User: The target is a lipoyl-binding domain-containing protein from Brevibacillus: MKVTFDIVSNCHGVVERLLLEEGSYVCERETLCLVKTSGGKLVEVPAMFSGYLCSYHVRIGDRVGEEGCVASLSENALELCVSSD

The starting design is an 81-residue minibinder: GKKLLEPFRVRIRIDFQIGGKYRSLYFDFNADSSSAEEFEEALLQQLSPKERRKFRPVLRRIIEKFEKLAEFVREERRKQQ

Computed backbone of the complex, before any changes:
């Protein structure tokens, strides 16, 4: 069984920096990326859930909105947690 | 510093494969007002009895993740007051 969570942006802006490495385990309070808002303020997008960072869905310079998917997290390590079911 | 939007909405997509079949479950709700019990009920309502049994080991971890999210949101709200 493979369980994936989509993390959406909690703000509107342009991706300034990606802070984590794909495949790494992240904690729910860690910051996935920094987004620069129209006012020039950097806002942190948190992981919200613990798990393995499967992939980012954004790159530096991409615009994101409040419903834009930023990253996908997996409950299991990619391809390592195959359900016996 | 980070700011949480009000209301704090989350979208959760749970992809899983049981017996070679793929399923995706979608949840979009207000983290400020939703409880872990409401999330659990919504999740279970989308599962058959057989799926619930096979999903049970992961279900507990998923519910715990939601509870931690709800605590995180409450803490962030408190800090902003």
């Amino acid at each position: 069984m493979k369980v994936t969570f989509d993390i959406v942006s909690n703000c509107h802006g342009v991706v300034e920096r990606l802070l984590l490495e794909e495949g790494s385990y992240v904690c729910e309070r860690e910051t996935l990326c920094l987004v620069k808002t129209s006012g020039g303020k950097l806002v942190e997008v948190p992981a919200m859930f613990s798990g393995y960072l499967c992939s980012y869905h954004v790159r530096i310079g991409d615009r994101v909105g409040e419903e834009g998917c930023v990253a996908s997290l997996s409950e299991n390590a990619l391809e390592l947690c195959v359900s016996s079911d | 510093g980070k700011k949480l939007l009000e209301p704090f909405r989350v979208r959760i997509r749970i992809d899983f494969q049981i017996g070679g079949k793929y399923r995706s479950l979608y949840f979009d709700f207000n983290a400020d007002s939703s409880s872990a019990e409401e999330f659990e009920e919504a999740l279970l309502q989308q599962l058959s009895p057989k799926e619930r049994r096979k999903f049970r080991p992961v279900l507990r971890r998923i519910i715990e993740k939601f509870e931690k999210l709800a605590e995180f949101v409450r803490e962030e709200r408190r800090k902003q007051q």

How does it sit on the target?

Reply: Structures and outcomes here are computed rather than measured, with binding judged from the interfaces of predicted complexes. The binder's first strand lies along the target's N-terminal strand. Its second helix covers target Met1, Val3, Phe5, Met48 and Phe49 and forms salt bridges with target Arg29 and Glu75.

User: What does I12V/K54R do to binding?

Reply: Predicted binding is about unchanged, so the starting design remains the incumbent. On the binder's strand, the smaller Val12 still rests against target Phe5. In the helix, Lys54 touches target Asp85, whereas Arg54 finds no lasting partner.

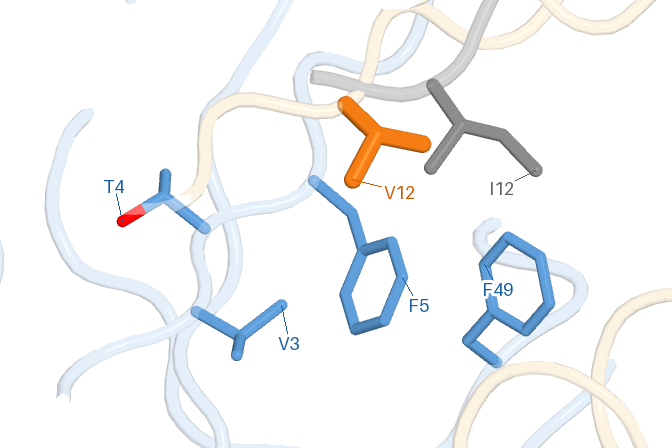
I12V is shown with the old side chain in gray, the new one in orange, and target Val3, Thr4, Phe5 and Phe49 in blue. Here and below, any dashes link polar atoms that lie close in one sampled model; the text follows the consensus of the predictions, so the two can differ.

User: Would F55L hurt the binder's grip?

Reply: No, binding should hold steady, and the incumbent stays. The pose shifts, but leucine meets target Met1 from the helix as phenylalanine does, suggesting that this hydrophobic contact needs no aromatic ring.

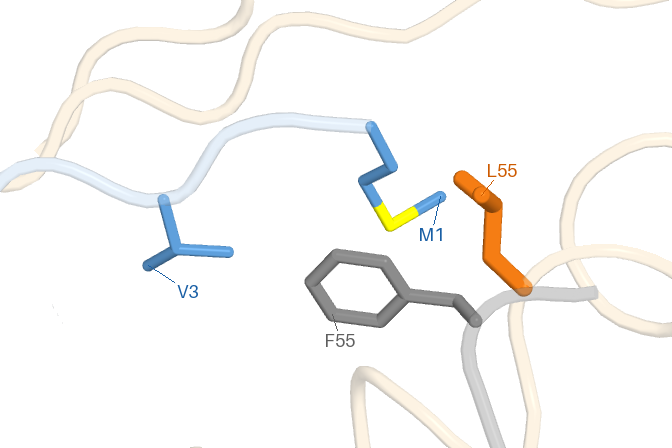
F55L is shown beside target Met1 and Val3.

User: Might I14Q bind more poorly?

Reply: Yes, poorer binding is expected, and the change is dropped. Binder Ile14 packs from the strand against target Val3, while the glutamine variant cannot be placed reliably. A polar amide probably suits that nonpolar surface badly.

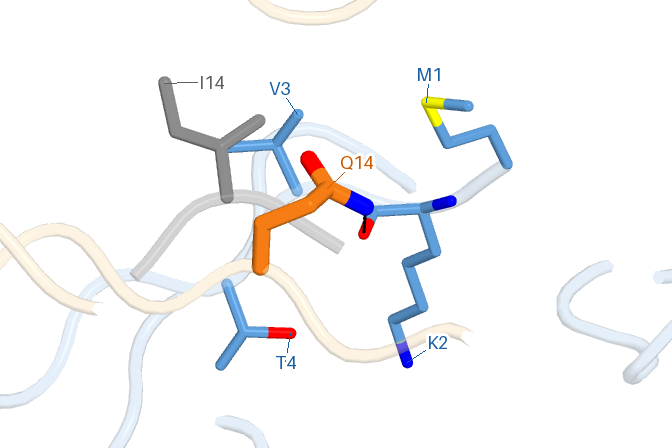
I14Q is shown with target Met1, Lys2, Val3 and Thr4.

User: What follows from K68R?

Reply: Predicted binding becomes stronger, making this the new incumbent. Lys68 in the binder's helix only grazes target Glu28, but Arg68 forms a salt bridge with it, plausibly thanks to its longer reach and broad charged tip. Binder Val10 also gains contact with target Met48.

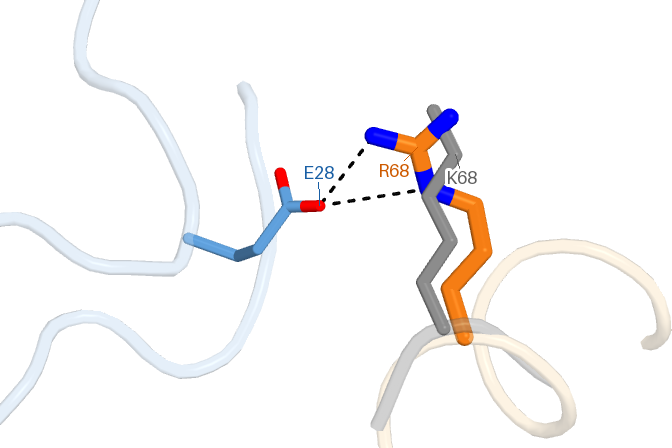
K68R is shown beside target Glu28.

User: Would P7N/F72E loosen the grip?

Reply: Yes, it is predicted to weaken binding, so neither change is kept. Binder loop residue 7 remains marginal near target Asn10. In the helix, Phe72 lies against target Arg29 and Pro46; Glu72 pairs with that arginine but sits near the like charge of target Glu28. The pose shifts, binder Lys65 loses its hydrogen bonds to target Ser50, and binder Glu75 loses its bridge to target Arg29. These costs may outweigh the new salt bridge.

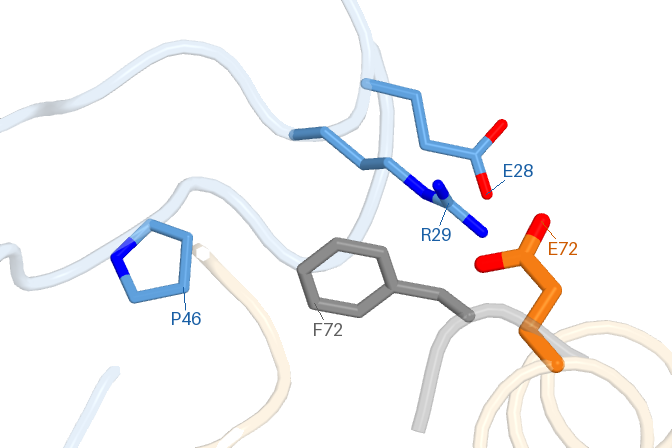
F72E is shown with target Glu28, Arg29 and Pro46.

User: Might F8Y/K65T be a poorer binder?

Reply: Yes, much poorer binding is expected, and the incumbent stands. In the binder's loop, Tyr8 keeps the contact with target Met48 but loses target Pro46. In the helix, Thr65 still reaches target Phe5 and Glu75, but lacks lysine's packing on target Phe49 and hydrogen bonds to target Ser50. The pose also moves. Threonine may be too short, though this step does not separate the changes.

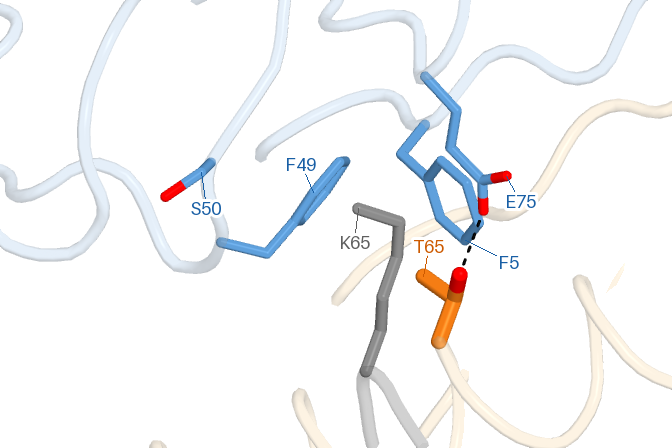
K65T is shown with target Phe5, Phe49, Ser50 and Glu75.

User: What consequence does D15E/K79R have?

Reply: Modelled binding becomes much stronger, and both changes carry forward. Binder strand residue 15 makes the same backbone hydrogen bond with target Lys2 as before, and helix residue 79 has no steady partner either way, so their own contacts do not explain the gain. Elsewhere, binder Glu6, Phe8 and Leu59 pick up target Glu66, Asn10 and Met1 respectively, while binder Val10 leaves target Met48.

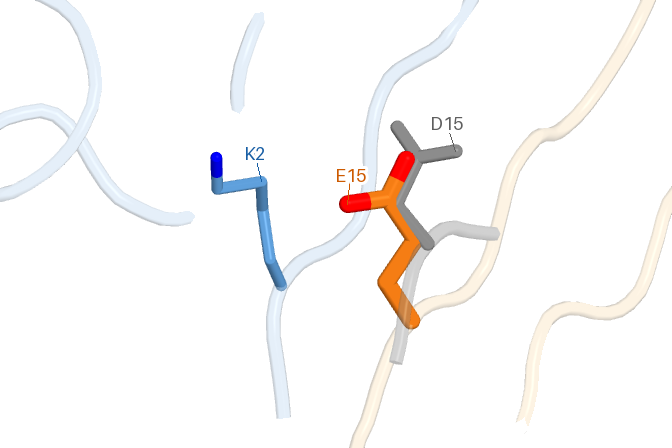
D15E is shown beside target Lys2.

User: Would I14Y hurt binding?

Reply: Yes, it is predicted to weaken binding greatly and is discarded. The incumbent's Ile14 fits against target Met1 and Val3, whereas tyrosine leaves no dependable pose. Its large ring and hydroxyl may be hard to accommodate there.

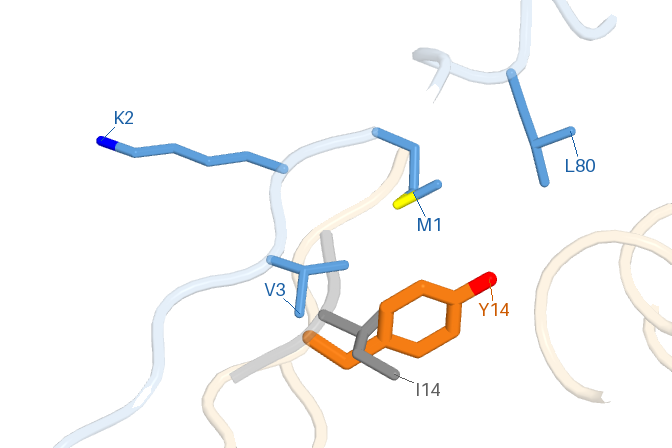
I14Y is shown with target Met1, Lys2, Val3 and Leu80.

User: Might E6S/R13Y bind less well?

Reply: No, it is expected to bind better and becomes the incumbent. Binder loop residue Glu6 hydrogen-bonds to target Asn10 and His12 but lies near the negative target Glu66. Ser6 makes only glancing contacts, perhaps trading those bonds for less repulsion. On the strand, Tyr13 keeps the backbone bond to target Thr4 and packs against target Asp6 in place of arginine's salt bridge. Either change could be responsible.

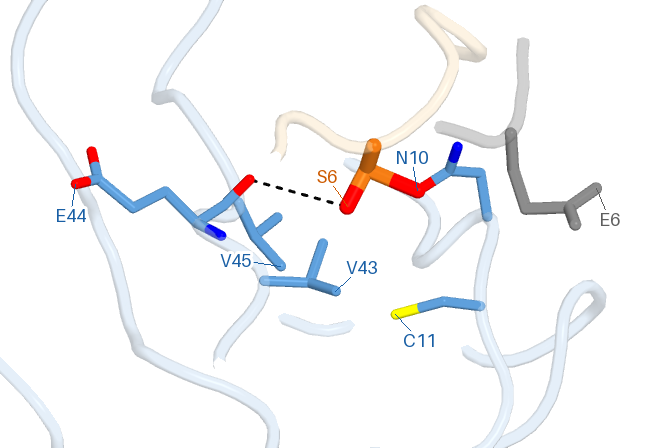
E6S is shown near target Asn10, Val43, Glu44 and Val45, with the old binder laid onto the new pose.

User: How does S6G/P7R affect binding?

Reply: Computed binding stays about the same, as does the choice of incumbent. Binder Gly6, like serine, only brushes the target, and Arg7 loosens proline's contact with target Asn10. This stretch of loop appears tolerant.

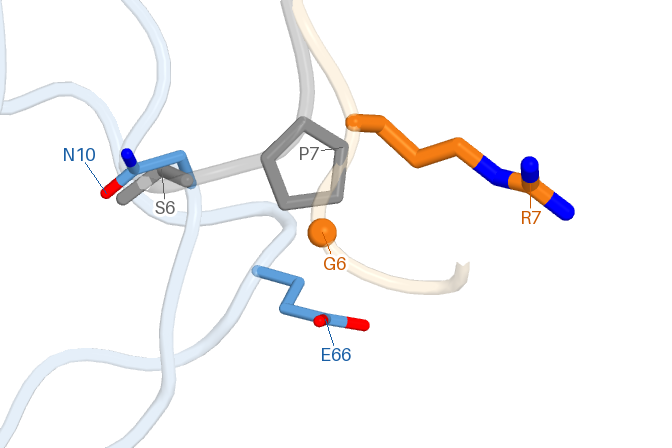
S6G/P7R is shown near target Asn10 and Glu66, with the old binder laid onto the new pose.

User: Would L59Q/F72H weaken the grip?

Reply: Yes, a large loss is predicted, so both helix changes are dropped. Gln59 gives up leucine's contact with target Met1. His72 touches and hydrogen-bonds to target Arg29 but loses phenylalanine's contact with target Pro46. The backbone bond between binder Arg9 and target Val8 also goes. Both changes replace hydrophobic side chains with polar ones, which may explain the loss.

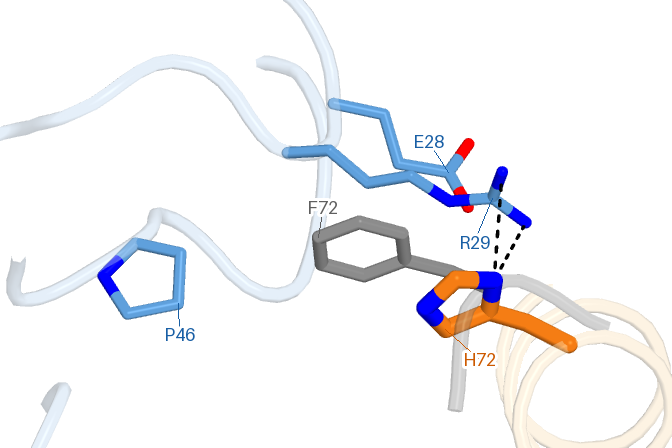
F72H is shown with target Glu28, Arg29 and Pro46.

User: Is L4W/I12W likely to bind more poorly?

Reply: Yes, far poorer binding is expected, and the incumbent stays. Binder loop residue Leu4 nestles against target Lys41 and Val43, with a backbone bond to target Glu44, while binder Ile12 meets target Phe5. With two tryptophans the placement becomes uncertain, possibly because one or both are too bulky.

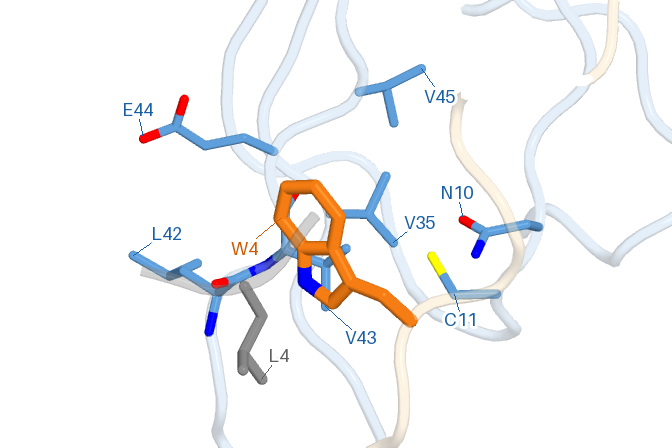
L4W is shown near target Leu42, Val43, Glu44 and Val45, with the variant laid onto the earlier design's pose.

User: What effect does I12D have?

Reply: Predicted binding becomes much weaker, and the change is rejected. Isoleucine covers target Phe5, but aspartate yields no trustworthy pose. Burying a charge against an aromatic ring is probably costly, which fits the earlier tolerance of nonpolar valine here.

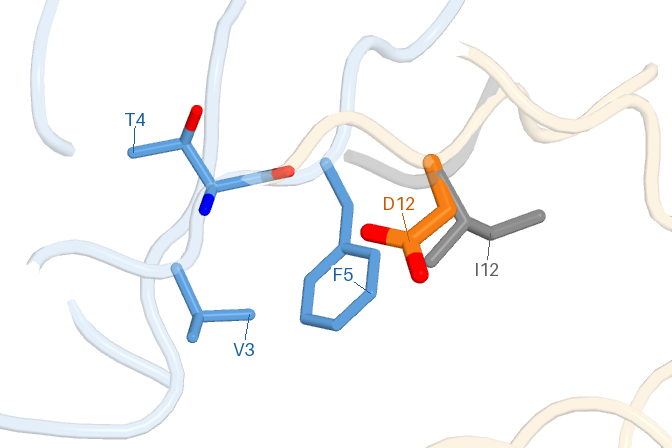
I12D is shown with target Val3, Thr4 and Phe5.

User: Would I14M/R61L hurt the binder's hold?

Reply: Yes, modelled binding falls sharply, so neither change is kept. On the binder's strand, Met14 retains target Val3 but loses target Met1. In the helix, Leu61 cannot replace arginine's salt bridge with target Glu75. Either loss could matter.

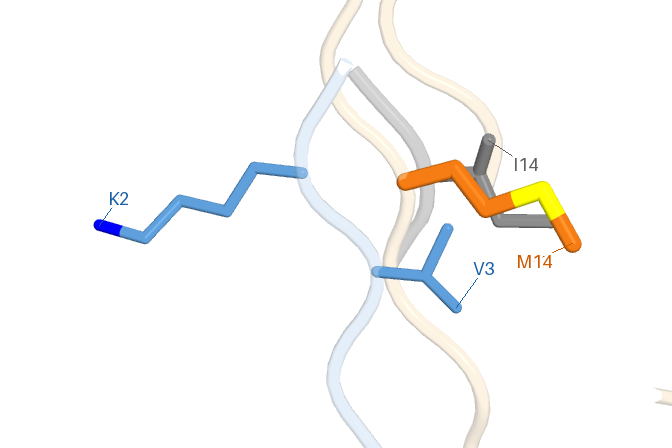
I14M is shown beside target Lys2 and Val3, with the old binder laid onto the new pose.

User: Might L5R bind worse?

Reply: No, similar binding is expected, and the incumbent remains. Binder loop residue Leu5 only skims target Asn10, Val43 and Glu44, and Arg5 makes no stable contact, so there seems little to lose.

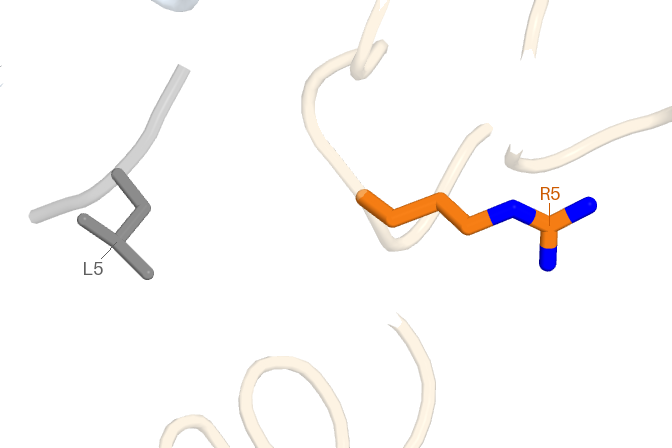
L5R is shown with the old binder laid onto the new pose and no target residue close enough to draw.

User: What does Y13T do to binding?

Reply: Predicted binding is essentially unchanged, so Tyr13 stays. Binder Thr13 loses the packing against target Asp6 but preserves the backbone bond to target Thr4. Strand pairing may matter more here than the ring.

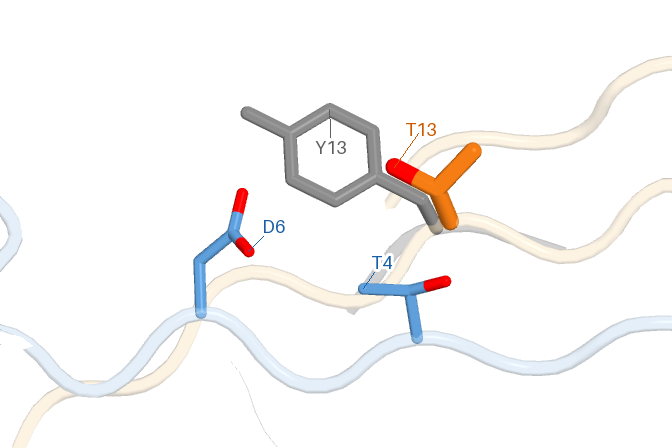
Y13T is shown beside target Thr4 and Asp6.

User: Which design is best overall?

Reply: The incumbent carrying E6S/R13Y/D15E/K68R/K79R has a confidently modelled interface and is predicted to bind far better than the start.

Its sequence is: GKKLLSPFRVRIYIEFQIGGKYRSLYFDFNADSSSAEEFEEALLQQLSPKERRKFRPVLRRIIEKFERLAEFVREERRRQQ

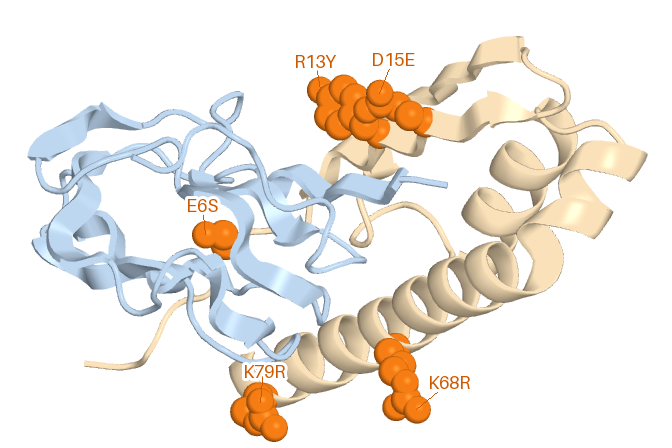
The final complex shows the target in pale blue and the binder in pale orange, with side chains that differ from the start as orange spheres.

User: What does this target want from a binder?

Reply: The predictions favor a strand whose residues 9, 11, 13 and 15 pair through their backbone with target Val8, Asp6, Thr4 and Lys2. Between them belong branched hydrophobic side chains: isoleucine or valine at 12 against target Phe5, and isoleucine at 14 against target Met1 and Val3.

On the binder's helix, they favor nonpolar residues at 55 and 59 around target Met1, Arg61 toward target Glu75, Lys65 reaching target Phe49 and Ser50, and Phe72 against target Arg29 and Pro46, though most of that evidence comes from paired changes. Arginine is favored over lysine at 68, although its bridge to target Glu28 is not a steady feature of the final interface.

Binder loop positions 5 to 7 look permissive. The things to avoid are polar, charged or bulky replacements at binder positions 12 and 14 and, more tentatively, acidic side chains near target Glu28 or Glu66.